Replacements in a helical minibinder against tubulin-specific chaperone A

The target is tubulin-specific chaperone A from Trebouxiaceae, possibly one domain of it: MADQEIRQVKIKTGSVRRLAKELALYEKEREAEQAKVDRLKADGAEIHDLKHAENVLAEASMMIPDTRQRLQAALGDLKYLVAEVEDNPDVIASEEFAAAKAIIAEMEPLFQ
The binder is a minibinder of 72 residues, and its starting design is: SLKVLEEERDRIAGIIKFLEPVKADVENAAEEHGFDPHLTRAADALADILISLSRIEAILDRAIKRLRAAQQ

Every structure and every effect described here is computed from models of the interface; nothing has been measured by experiment.

1. What does G34P + T40S + R41Y do to the starting design, changing one loop residue and two near the start of helix 2? It is predicted to be helpful and becomes the running best. Pro34 packs on the target's Leu25 and makes a backbone hydrogen bond to Tyr26, where Gly34 made little contact. Thr40 only packed on target Glu22; Ser40 hydrogen-bonds to Arg18, Glu22 and Arg70. Arg41 paired with target Asp66 but sat near Arg70, a like charge. Tyr41 still reaches Asp66, by a hydrogen bond, and packs on Arg70, so relief from that repulsion may contribute.

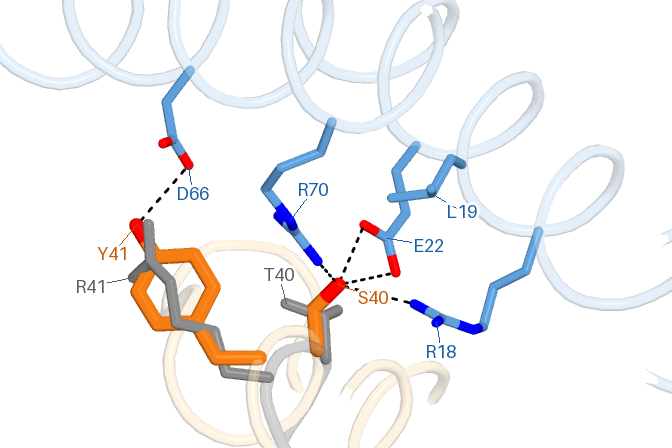
Close-up of T40S + R41Y with target Arg18, Leu19, Glu22, Asp66 and Arg70; old side chains are gray, new ones orange and target residues blue. The close-ups each come from a single predicted structure, whose polar contacts are dashed; only those that persist from model to model count as bonds in the text.

2. Can helix 2 take A47G + D61E? The pair ranks worse, so the running best stays. Glu61 keeps the hydrogen bond that Asp61 makes to the target's Gln4. Ala47 lightly touches target Ile11 and Ser15, while Gly47 reaches only Ile11. Glycine's lack of a side chain may cost a little contact, but the contacts don't fully explain the result.

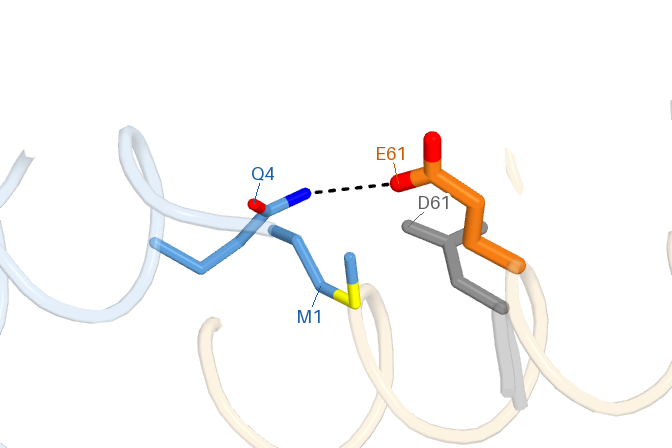
Close-up of D61E with target Met1 and Gln4.

3. What if the acids of helix 2 are altered by D44L + D48E + D61Q? This ranks far worse and is dropped. Asp44 forms salt bridges with the target's Arg18 and Arg70; Leu44 packs on Ser15 and Leu19 instead. Glu48 keeps the salt bridge to target Lys12 but comes near Asp77, a like charge. Gln61 loses Gln4, and Ser40 loses its bonds to Arg18 and Arg70. A likely reason is that leucine cannot answer two positive charges.

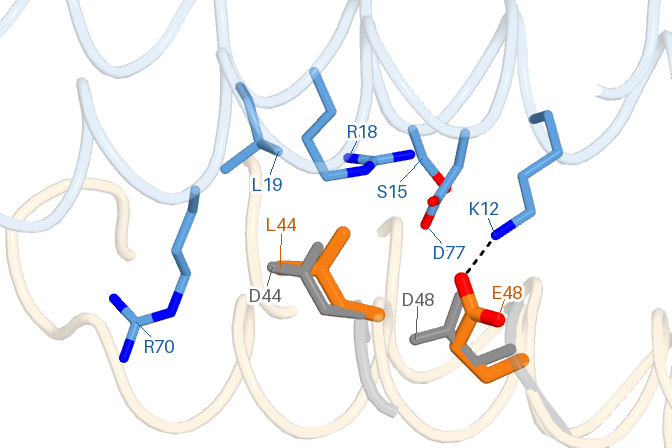
Close-up of D44L + D48E with target Lys12, Ser15, Arg18, Leu19, Arg70 and Asp77.

4. How does F35K + S40E + R55E fare, with one replacement in the loop and two in helix 2? It is predicted to be very harmful, and the running best is kept. Phe35 packs on the target's Leu25, Tyr26 and Glu29, Ser40 hydrogen-bonds to Arg18, Glu22 and Arg70, and Arg55 pairs with Glu84. The model cannot place the new side chains reliably. Glu55 would swap attraction to Glu84 for repulsion, which may be part of the problem.

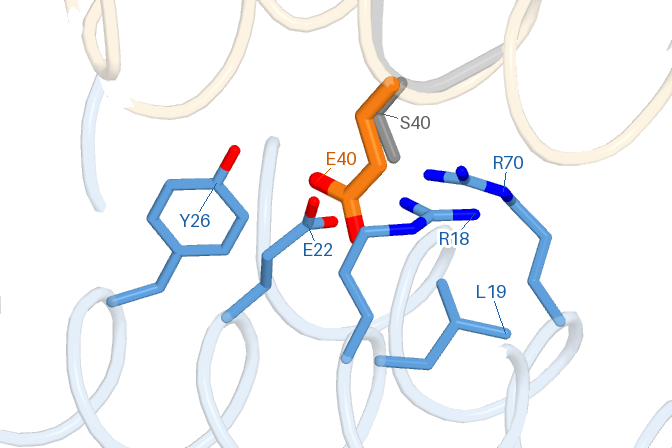
Close-up of S40E, laid onto the earlier design's pose, with target Arg18, Leu19, Glu22, Tyr26 and Arg70.

5. Does E20K in helix 1, joined by Y41W + A58Q in helix 2, improve matters? No, the design ranks far worse and is set aside. Glu20 makes a salt bridge with the target's Arg7, whereas Lys20 sits close to it with the same charge, a probable source of harm. Trp41 still packs on Arg70 but loses Asp66. Gln58 gains contacts with target Met1 and Glu5 beyond Ala58's packing on Gln4, and these do not rescue the design.

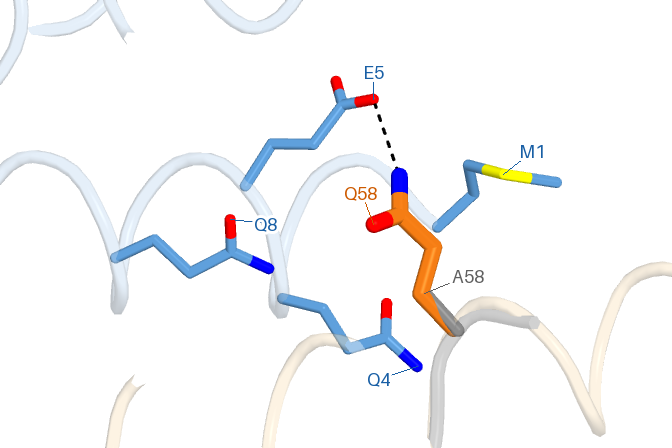
Close-up of A58Q with target Met1, Gln4, Glu5 and Gln8.

6. What follows from I51H + R55L + E57N, all in helix 2? The outcome is predicted to be strongly harmful, so nothing is carried forward. Ile51 packs on the target's Gln8, Ile11 and Lys12; Arg55 pairs with Glu84, and Glu57 with Arg7. The new contacts can't be read with confidence. Neither leucine nor asparagine carries a charge, so both salt bridges would be lost, which may matter.

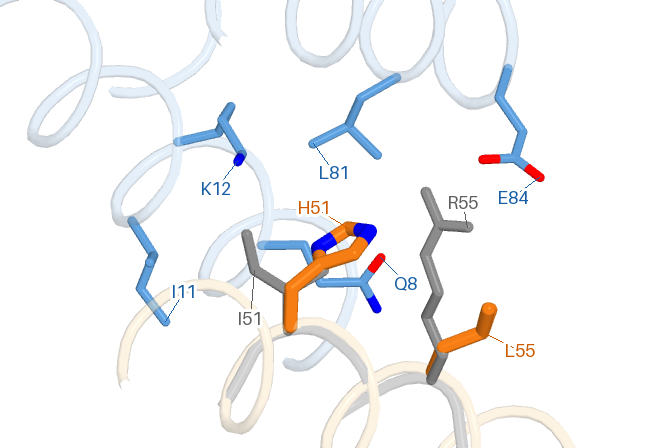
Close-up of I51H + R55L, laid onto the earlier design's pose, with target Gln8, Ile11, Lys12, Leu81 and Glu84.

7. Are milder changes tolerated, with E31D in helix 1 and R55Q + E57D in helix 2? They rank worse together, and the running best stands. Asp31 keeps the salt bridge to the target's Lys21. Gln55 loses Glu84, and Asp57 holds Gln4 but not Arg7. Asp48 also loses its salt bridge with Lys12. Aspartate is shorter than glutamate, so Asp57 may simply fall short of Arg7.

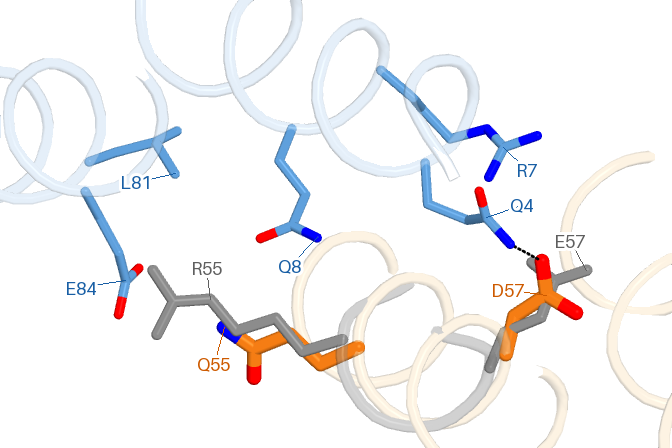
Close-up of R55Q + E57D with target Gln4, Arg7, Gln8, Leu81 and Glu84.

8. What happens around the target's Arg7 with I16V in helix 1 and S54R + E57A in helix 2? The design ranks far worse and is not kept. In the running best, Ile16 packs on Arg7, Ser54 hydrogen-bonds to it, and Glu57 forms a salt bridge with it. No trustworthy placement emerges for the replacements. Adding a positive charge at 54 while removing a negative one at 57 plausibly works against Arg7.

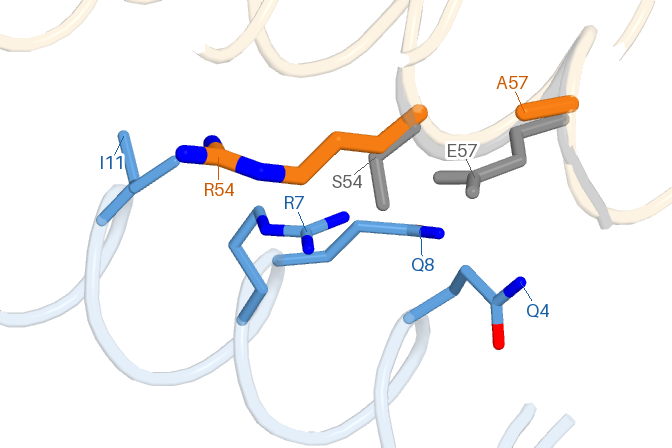
Close-up of S54R + E57A, laid onto the earlier design's pose, with target Gln4, Arg7, Gln8 and Ile11.

9. Does V4E in helix 1 with D36E in the loop change anything, so far from the main contacts? It ranks better and becomes the running best. Residue 4 has no steady contact with the target before or after. Asp36 only grazes the target's Met63, and Glu36 leaves it. Phe35 even loses its packing on Leu25. The contacts give no reason for the gain.

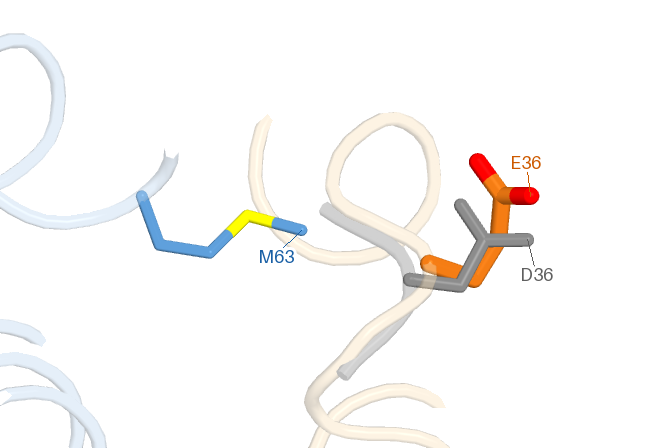
Close-up of D36E with target Met63.

10. Can I51N + S54Y + D61L reshape the middle and far end of helix 2? The trio is predicted to be harmful, and the running best remains. Asn51 keeps the target's Gln8 and Ile11 but loses Lys12. Tyr54 packs on Arg7, Gln8 and Ile11, yet gives up Ser54's hydrogen bonds to Gln8 and to the backbone of Gln4. Leu61, like Asp61, makes only slight contact. Ile16 and Glu20 both lose Arg7. Polar asparagine probably suits Ile11 less well than isoleucine does.

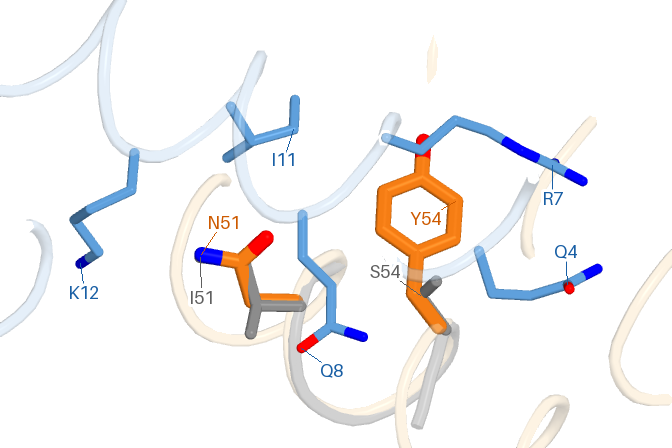
Close-up of I51N + S54Y with target Gln4, Arg7, Gln8, Ile11 and Lys12.

11. What does E20R in helix 1 do alongside S40T + R55L in helix 2? Together they rank far worse and are discarded. Glu20 pairs with the target's Arg7, Ser40 hydrogen-bonds to Arg18, Glu22 and Arg70, and Arg55 pairs with Glu84. The modelled pose is too uncertain to show what replaces these contacts. Arg20 would set positive against positive at Arg7, a likely penalty.

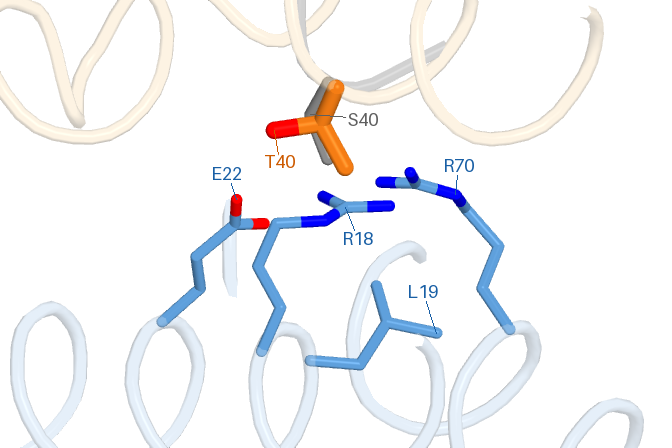
Close-up of S40T, laid onto the earlier design's pose, with target Arg18, Leu19, Glu22 and Arg70.

12. Is there room for E27D in helix 1 and Y41Q + R55M in helix 2? The design ranks worse, leaving the running best unchanged. Asp27 touches the target's Arg18 as lightly as Glu27 does. Gln41 loses the hydrogen bond to Asp66 and most of the contact with Arg70, while Met55 loses the salt bridge to Glu84. Asp48 lets go of Lys12 too. Uncharged methionine cannot pair with Glu84, which may account for part of the loss.

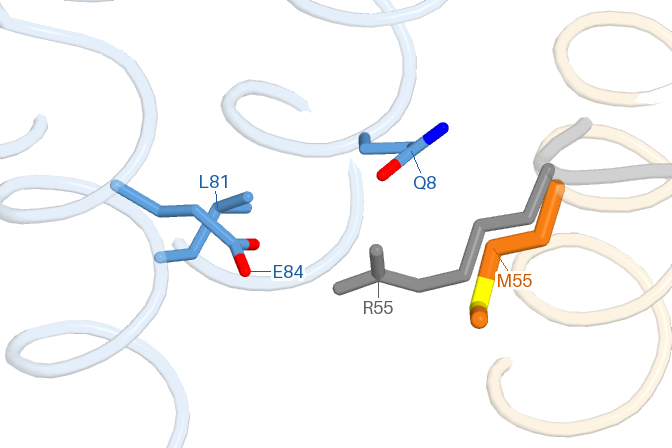
Close-up of R55M with target Gln8, Leu81 and Glu84.

13. What if helix 2 takes three smaller side chains, H38S + A58G + L67A? This is predicted to be helpful and becomes the running best. Residues 38 and 67 have no steady contact with the target in either version. Gly58 only brushes Gln4, where Ala58 packed on it. Ser54 loses its hydrogen bonds to Gln8 and the backbone of Gln4, while Phe35 gains packing on target Glu59 and Ala60. With contacts both lost and won, the cause stays open.

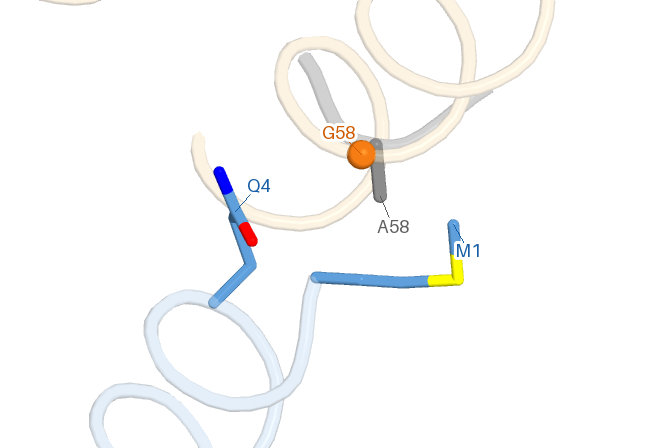
Close-up of A58G with target Met1 and Gln4.

14. Do larger rings help helix 2, as in Y41H + D44W + I51W? They rank far worse as a set, and the running best is retained. Trp51 keeps the target's Gln8, Ile11 and Lys12 and adds Asp77. His41 loses the hydrogen bond to Asp66. Trp44 packs on Leu19 and Arg70 but gives up the salt bridges to Arg18 and Arg70, and that lost charge pairing is a plausible cause.

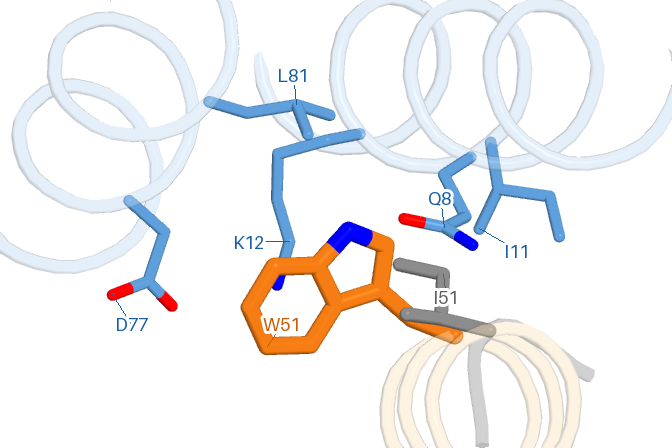
Close-up of I51W with target Gln8, Ile11, Lys12, Asp77 and Leu81.

15. How does helix 2 respond to the near-matches S40N + I51M? The pair is predicted to be very harmful and goes no further. Met51 packs on the same target residues as Ile51: Gln8, Ile11 and Lys12. Asn40 still hydrogen-bonds to Arg18 and Glu22 but loses Arg70. Phe35 also loses Glu59 and Ala60. Asparagine is bulkier than serine, which may disturb this spot, though the contacts hardly explain so large a drop.

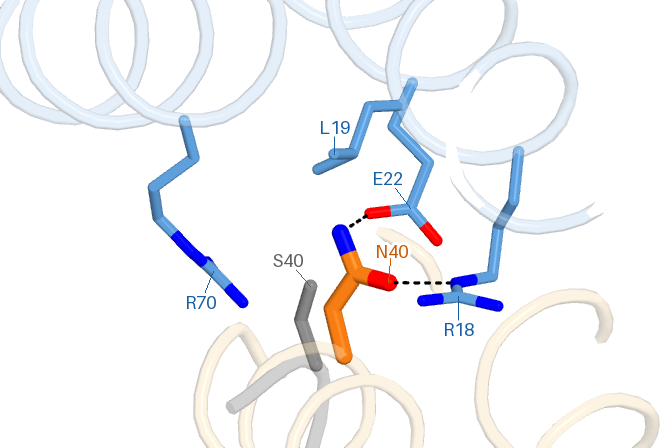
Close-up of S40N with target Arg18, Leu19, Glu22 and Arg70.

16. Would F35H in the loop with S40E + G58S in helix 2 find new partners? It does, yet it ranks far worse and is rejected. Phe35 packs on the target's Tyr26, Glu59, Ala60 and Met63; His35 trades all four for a hydrogen bond to Glu29. Glu40 gains a salt bridge with Arg18 but loses Arg70 and crowds Glu22 with a like charge. Ser58 adds only faint contacts. Losing Phe35's broad nonpolar surface is a probable cost.

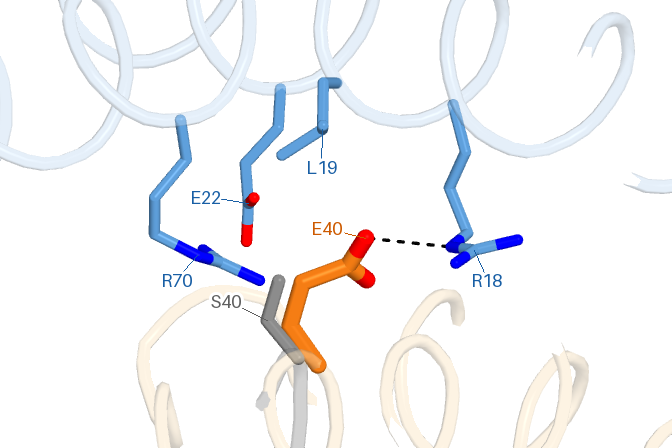
Close-up of S40E with target Arg18, Leu19, Glu22 and Arg70.

17. What comes of E20R in helix 1 with I51M + R62Y in helix 2? The combination ranks far worse, so the running best holds. Glu20 pairs with the target's Arg7, Ile51 packs on Gln8, Ile11 and Lys12, and Arg62 packs on Met1. The replacements have no dependable modelled position. Once more, like charges at residue 20 and Arg7 offer a likely but unproven reason.

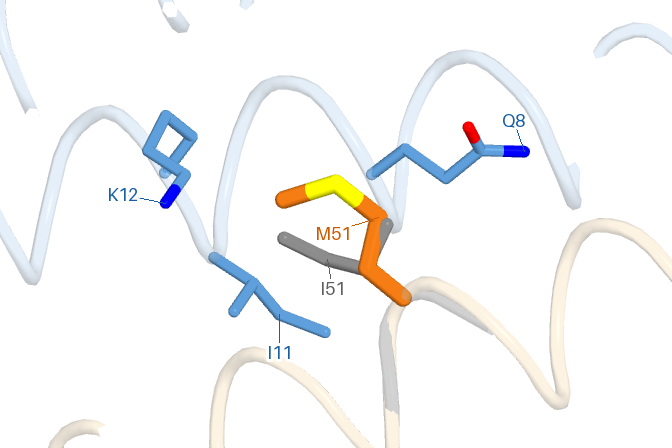
Close-up of I51M, laid onto the earlier design's pose, with target Gln8, Ile11 and Lys12.

18. Can S54K + R55V + R62W improve the later part of helix 2? The design is predicted to be severely harmful and is not adopted. Ser54 hydrogen-bonds to the target's Arg7 and packs on Gln8, Arg55 by now only skims Gln8, and Arg62 packs on Met1. The new arrangement is too poorly defined to interpret. Lys54 would bring a positive charge towards Arg7, which may count against it.

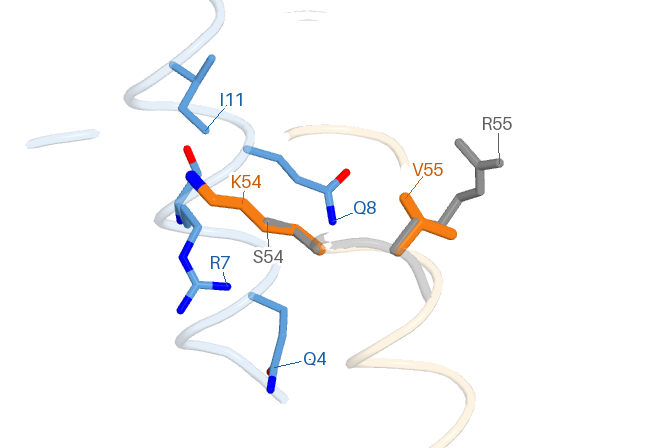
Close-up of S54K + R55V, laid onto the earlier design's pose, with target Gln4, Arg7, Gln8 and Ile11.

The overall best is the design from paragraph 13, which ranks far better than the start: SLKELEEERDRIAGIIKFLEPVKADVENAAEEHPFEPSLSYAADALADILISLSRIEGILDRAIKRARAAQQ

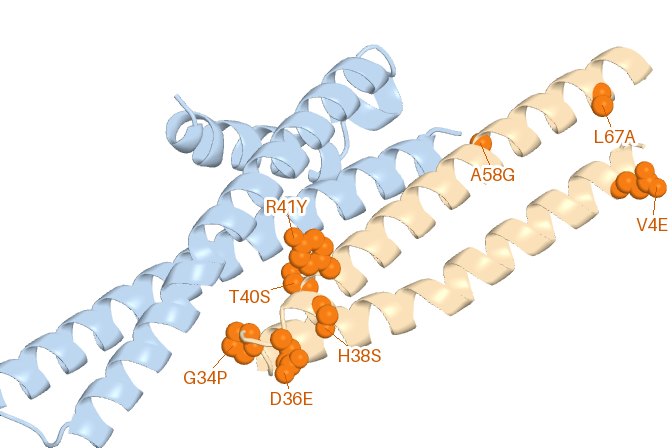
The whole final complex, with the target pale blue, the binder pale orange and the side chains that differ from the start as orange spheres.

What does this target want from a binder? The predictions favor negative charge facing its basic residues: Glu20 and Glu57 towards Arg7, Asp44 towards Arg18 and Arg70, Asp48 towards Lys12, and Glu31 towards Lys21. Positive charge at 20 is best avoided, since every design carrying it ranks far worse, as do both designs that put a bulky nonpolar side chain at 44. Position 40 favors small, hydroxyl-bearing serine; threonine, asparagine and glutamate all appear in designs that rank far worse. Position 41 favors tyrosine, which both hydrogen-bonds to Asp66 and packs on Arg70. Position 35 wants a large nonpolar ring, and 51 a nonpolar side chain, with isoleucine the best seen. Serine suits 54, where arginine, lysine and tyrosine all accompany losses. At 58, small residues seem sufficient. Most of these replacements were made in company, so each lesson is a leaning rather than a proof, and the gains at positions with little or no target contact remain unexplained.